# A nanobody against an archaeal PRC-barrel protein

The surface this nanobody covers is a patch of strands and adjoining loops on a PRC-barrel domain-containing protein from Archaea. It offers a mixture of nonpolar side chains, charged groups and exposed backbone. Every structure and outcome here is computed rather than measured, so the effects on binding, however reasonable they seem, remain predictions.

The target sequence, which may be one domain of the protein: MKTKNMIGLKVITLDAQNLGEIDGVHADINTWKITDLDVKLNREAIKEMGLKKPKLGALIVCIPITYVKRFGDVITLNHTQEDIKNLKESTTTQNNKTSSDS

The starting nanobody: QVQLQESGGGLVQPGGSLRLSCAASGFTFREHLMYWVRQAPEKGLEWVSTIFEYDDDTYYKDSVKGRFTVSRDNAKNTLYLQMNSLKPEDAAQYYCATLDEGPDAGKYRGQGTQVTVSS

Residues are numbered sequentially along each chain, not by an antibody convention. Each round alters the running best, initially the starting nanobody, and is compared with it.

## The binder's CDR3 and CDR1 loops

What happens when binder Ala105, in CDR3, becomes the larger isoleucine?

Ala105 to Ile is computed to be about neutral, and the starting design remains the running best. The alanine rests against target Val74, whereas the isoleucine lies against target Ala16. One nonpolar contact is exchanged for another, which may be why the added bulk brings no clear gain.

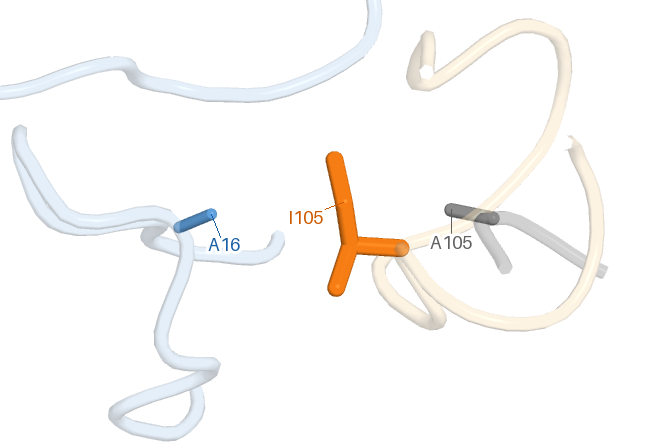
Ala105 to Ile near target Ala16, with the old binder laid onto the new pose, the old side chain in gray, the new one in orange and the target in blue. Throughout, dashed lines are the polar contacts of just the one model drawn; a bond that most other predictions lack is treated as absent in the text.

Does it matter if binder Glu31, in CDR1, is shortened to aspartate?

Glu31 to Asp is also computed to make little difference, and it is not kept. The glutamate only grazes target Arg70, and the aspartate has no lasting contact with the target. The substitution preserves the negative charge at a peripheral position, so there is probably little to gain or lose.

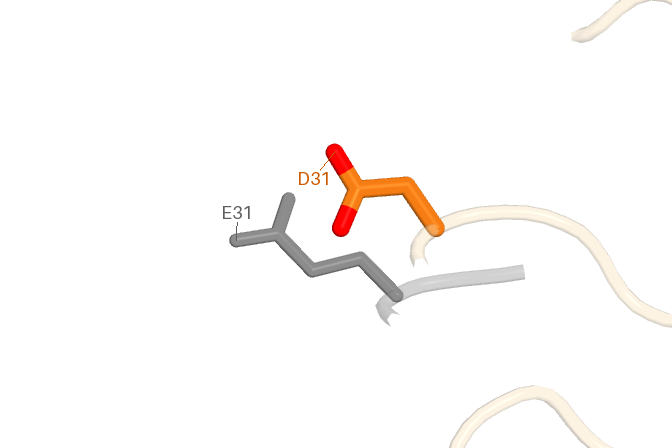
Glu31 to Asp, with no target residue close enough to be drawn.

## CDR2 and the surface around target Leu14 and Lys69

How does the binder fare with Asp55 to Tyr in CDR2?

The substitution is computed to be unfavorable, so Asp55 stays. The aspartate forms a salt bridge with target Lys69, while the tyrosine variant cannot be placed reliably on the target. A large, neutral ring cannot supply the charge that pairs with lysine, and that loss is a likely cause.

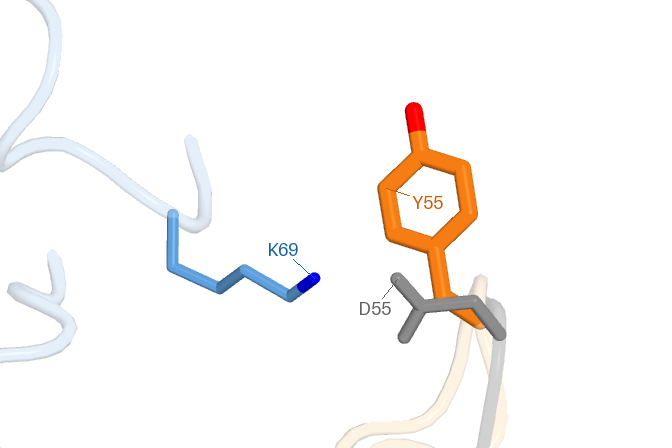
Asp55 to Tyr beside target Lys69, with the variant laid onto the earlier design's pose.

What follows from changing the binder's CDR2 and CDR3 together, with Phe52 to Asp and Leu99 to Phe?

This pair is computed to be unfavorable, and neither substitution is carried forward. In the running best, Phe52 lies against target Leu14, Lys69 and Thr76, and Leu99 touches target Ile12. The variant has no dependable modelled arrangement. Aspartate may be a poor replacement for a packed ring, or phenylalanine may crowd position 99, but this round cannot separate the two.

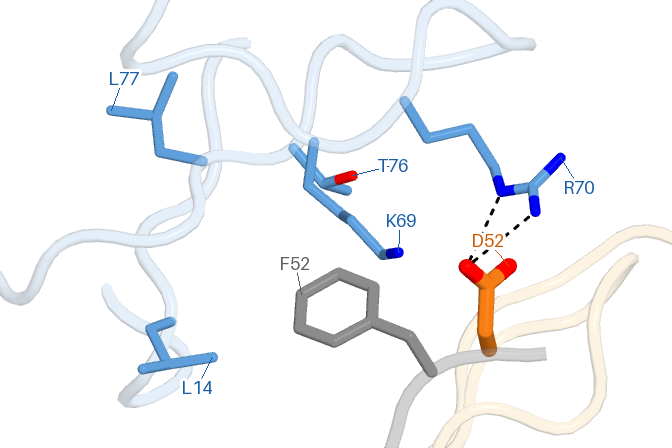
Phe52 to Asp among target Leu14, Lys69, Arg70, Thr76 and Leu77.

What is the effect of putting another acid into the binder's CDR2, through Tyr54 to Glu?

The effect is computed to be unfavorable, and the tyrosine is retained. Tyr54 only brushes target Arg70 in this model, yet with glutamate the binder's placement becomes uncertain. An acid near an arginine might look attractive, and the faint original contact does not explain the result.

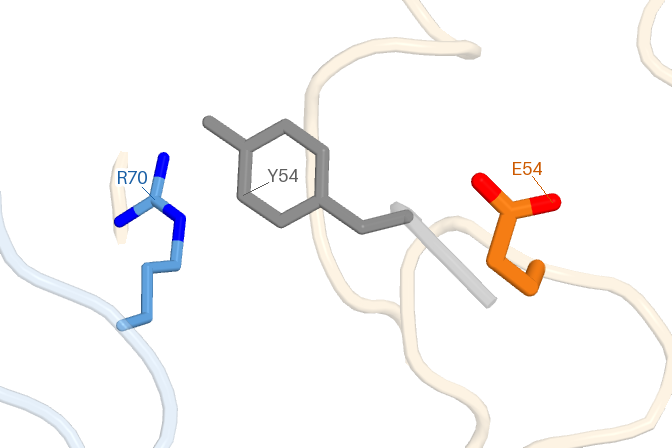
Tyr54 to Glu near target Arg70, with the variant laid onto the earlier design's pose.

Suppose binder Phe52 changes alone, this time to the uncharged asparagine. What then?

Phe52 to Asn is computed to be unfavorable and is set aside. The ring's packing against target Leu14, Lys69 and Thr76 gives way to a complex with no well-defined geometry. Because asparagine is neutral, an added charge cannot be the reason here. The site seems to prefer a broad nonpolar face, able to cover the leucine and the hydrocarbon stem of the lysine.

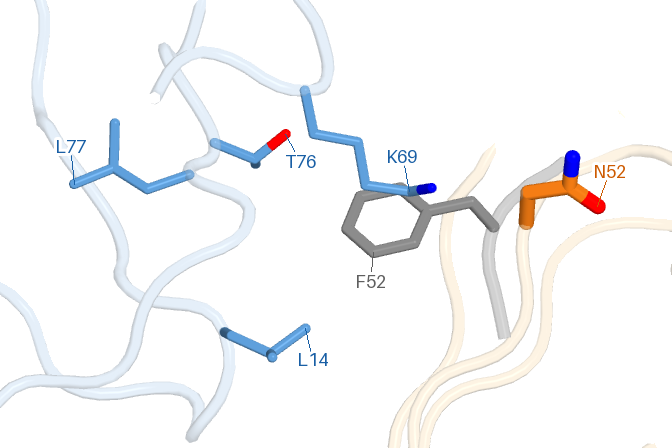
Phe52 to Asn among target Leu14, Lys69, Thr76 and Leu77.

Threonine and valine have nearly the same shape. How does Thr50 to Val, in the binder's CDR2, turn out?

It is computed to be unfavorable, leaving the running best unchanged. Thr50 both touches target Leu14 and hydrogen bonds to its backbone, and the valine variant yields no trustworthy pose. Valine has a methyl group where threonine has a hydroxyl. With size almost constant, the missing hydrogen bond is the most natural explanation.

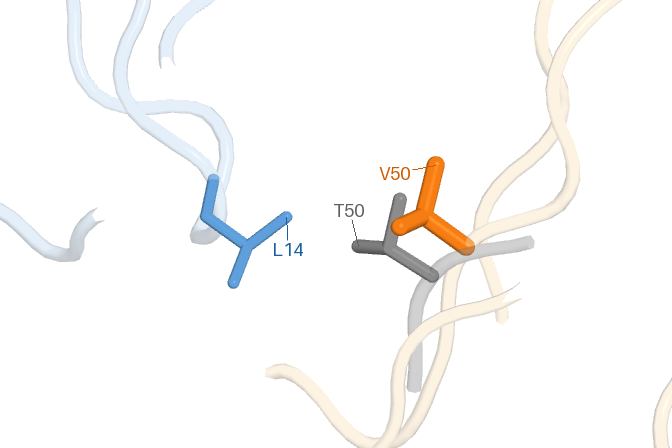
Thr50 to Val beside target Leu14.

What comes of exchanging one aromatic residue for another in the binder's CDR2, with Tyr59 to Trp?

The exchange is computed to be unfavorable, and Tyr59 remains. The tyrosine sits against target Leu14, but the tryptophan variant is modelled too uncertainly for its contacts to be read. Its wider ring system may not fit the available space, or the tyrosine hydroxyl may be missed.

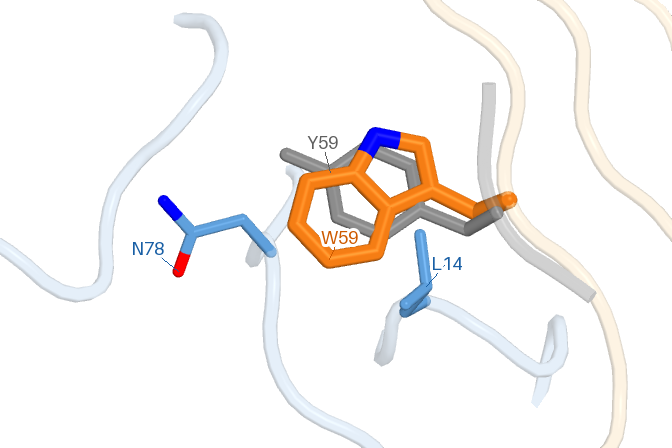
Tyr59 to Trp near target Leu14 and Asn78.

What does removing a side chain from the binder's CDR2 do, as in Asp56 to Gly?

This substitution is computed to be favorable, and the variant becomes the running best. Neither aspartate nor glycine at this position makes steady contact with the target, and the gains appear elsewhere. Binder Tyr54 now hydrogen bonds to the backbone of target Lys69, binder Phe52 reaches target Arg70, and Trp47 in the binder's framework hydrogen bonds to the backbone of target Leu14.

Glycine allows backbone angles that are difficult for other residues, so it may let the CDR2 turn settle more closely on the target. Removing a charge from between binder Asp55 and Asp57 could also ease repulsion within the loop.

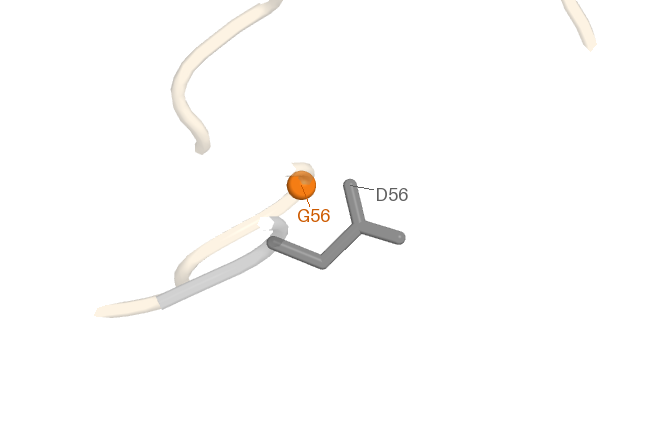
Asp56 to Gly, with no target residue near enough to be drawn.

With Gly56 in place, how does the binder respond to Tyr54 to Gln?

Glutamine is computed to be unfavorable here and is not adopted. In the running best, Tyr54 lies along target Lys69 and Arg70, in addition to its hydrogen bond with the Lys69 backbone. Gln54 merely skims Arg70, and binder Phe52 loses its contact with that arginine too. Since both glutamate and glutamine fall short, the position probably benefits from the shape and reach of tyrosine.

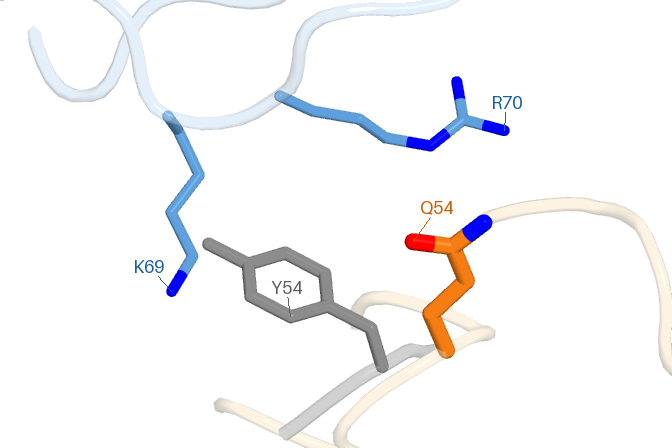
Tyr54 to Gln beside target Lys69 and Arg70.

## CDR3 and the surface around target Ile12 and Val74

What results when Glu101 to Tyr and Ala105 to Ile are made together in the binder's CDR3?

The combination is computed to be favorable, and both substitutions join Gly56 in the running best. Glu101, which pairs with target Arg70 in the starting design, has only a glancing contact with target Asp73 going into this round. Tyr101 instead rests on target Val74. Ala105 by now touches target Lys10, and Ile105 keeps that contact while extending to target Ile12.

The rest of the interface adjusts. Binder Tyr59 meets target Asn78, binder Leu99 meets target Ala16, and binder Lys107 hydrogen bonds to target Gln17. In return, binder Leu33 eases away from target Thr76, and the Trp47 hydrogen bond and Phe52 contact that arrived with Gly56 disappear.

Fuller coverage of the target's nonpolar side chains plausibly accounts for the gain. Ile105 alone is about neutral in the starting design, but that design lacks Gly56 and Tyr101 is never tried alone, so the credit belongs to the pair.

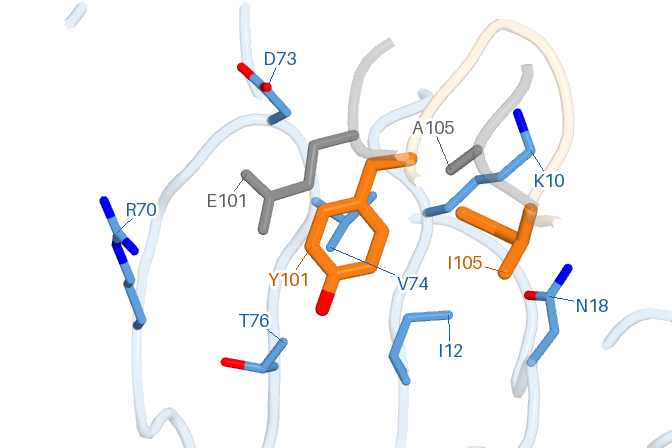
Glu101 to Tyr and Ala105 to Ile, with target residues including Lys10, Ile12, Asp73 and Val74.

## Around the target's Leu14 to Ala16 loop, Arg70 and Thr76

How does a larger, nonpolar side chain do at binder position 50, with Thr50 to Ile?

Isoleucine is computed to be strongly unfavorable, and threonine stays. Thr50 still packs against target Leu14 and bonds to its backbone, whereas the variant finds no convincing position on the target. Like valine, isoleucine lacks the hydroxyl, and its extra carbon may also crowd the target loop.

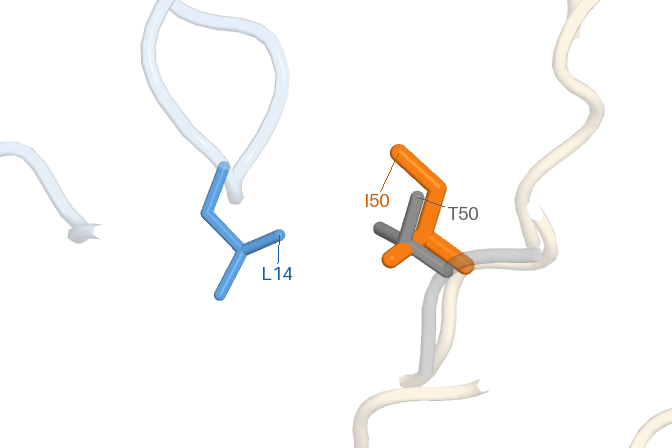
Thr50 to Ile beside target Leu14.

What if another of the binder's glutamates becomes aromatic, through Glu53 to Tyr in CDR2?

This round is computed to be unfavorable, so Glu53 is kept. The glutamate makes a salt bridge with target Arg70, and the tyrosine holds no consistent contact with the target. A charge pair appears to be surrendered with no packing gained in its place.

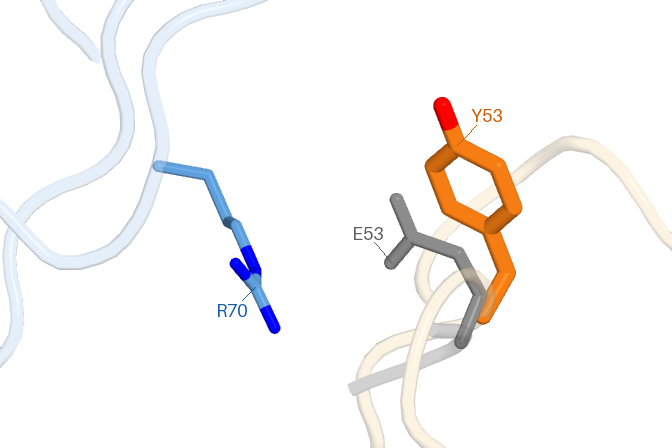
Glu53 to Tyr near target Arg70.

Where does Tyr35 to Leu, in the binder's CDR1, leave the design?

The substitution is computed to be unfavorable and is dropped. Tyr35 lies against target Ala16, and leucine touches both Ala16 and Asp15, but binder Lys107 loses its hydrogen bond to the Ala16 backbone. A branched side chain may support this loop less well than a flat ring does, although the contacts alone do not settle the cause.

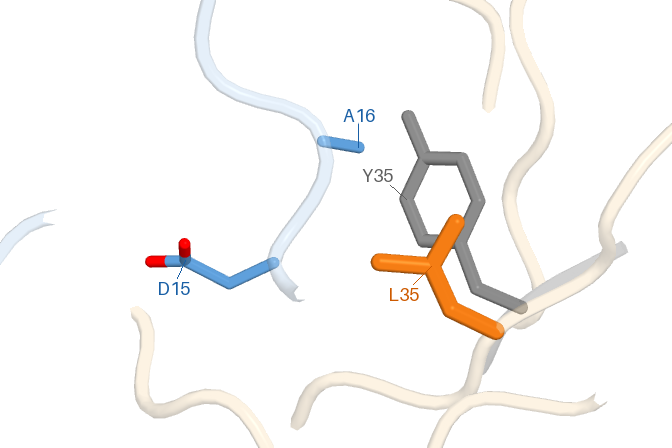
Tyr35 to Leu beside target Asp15 and Ala16.

What happens when a charge enters the binder's CDR1 through Leu33 to Asp?

The change is computed to be favorable, and Asp33 is carried into the running best. Both leucine and aspartate make only marginal contact with target Thr76, so the contacts do not explain the gain. Aspartate might suit a partly exposed position better, or complement the target's basic residues from a distance. Binder Lys107 loses its bond to the target Ala16 backbone here too, which suggests that this loss alone does not account for the Leu35 result.

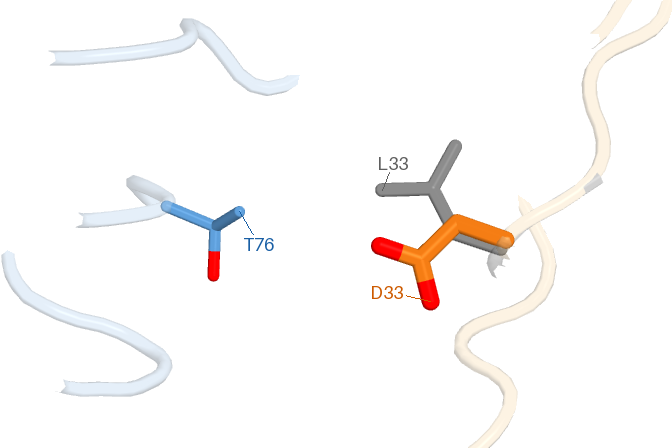
Leu33 to Asp near target Thr76.

How does this binder fare with Thr50 to Ile in CDR2 alongside Leu99 to Val in CDR3?

Together they are computed to be strongly unfavorable, and neither is kept. Beforehand, Thr50 holds target Leu14 through packing and a backbone hydrogen bond, and Leu99 rests on target Ala16. Afterward, no reliable complex emerges. The result resembles that of Ile50 alone, so the loss of threonine could be sufficient, and the effect of Val99 remains unknown.

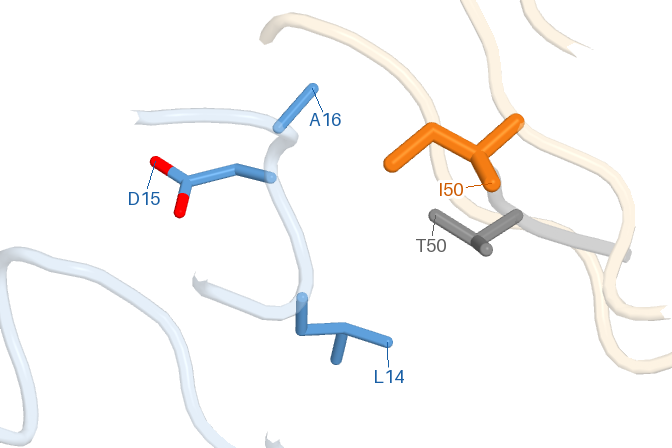
Thr50 to Ile with target Leu14, Asp15 and Ala16.

## The whole interface

The best design overall carries Leu33 to Asp, Asp56 to Gly, Glu101 to Tyr and Ala105 to Ile. It is computed to be far more favorable than the start, and its interface is predicted with confidence.

Its sequence: QVQLQESGGGLVQPGGSLRLSCAASGFTFREHDMYWVRQAPEKGLEWVSTIFEYDGDTYYKDSVKGRFTVSRDNAKNTLYLQMNSLKPEDAAQYYCATLDYGPDIGKYRGQGTQVTVSS

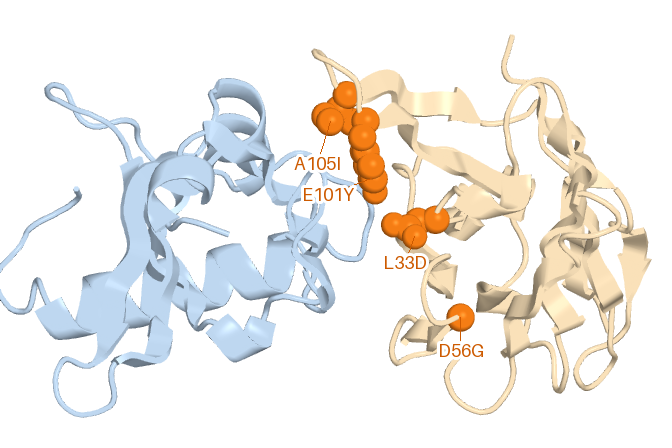
The whole final complex, with the target in pale blue, the binder in pale orange and the side chains that differ from the start as orange spheres.

The predictions favor a binder that fits closely around target Leu14, using the small hydroxyl-bearing Thr50 and the aromatic Trp47, Phe52 and Tyr59, with Tyr35 against nearby target Ala16. At target Lys69 and Arg70, they favor acids at binder positions 53, 55 and 57, tyrosine at 54 and a flexible glycine at 56. In CDR3, they favor Tyr101 and Ile105 as a pair, covering target Val74, Lys10 and Ile12. Aspartate is preferred to leucine at the binder's peripheral position 33, for reasons that remain unclear. The case for Trp47 and Asp57 rests on modelled contacts alone, since neither is varied.

The predictions weigh most heavily against isoleucine at binder position 50, where even valine is unfavorable. They also argue against trading the acids at 53 or 55 for tyrosine, replacing the rings at 52 or 54 with smaller polar side chains, enlarging Tyr59 to tryptophan, and reducing Tyr35 to leucine.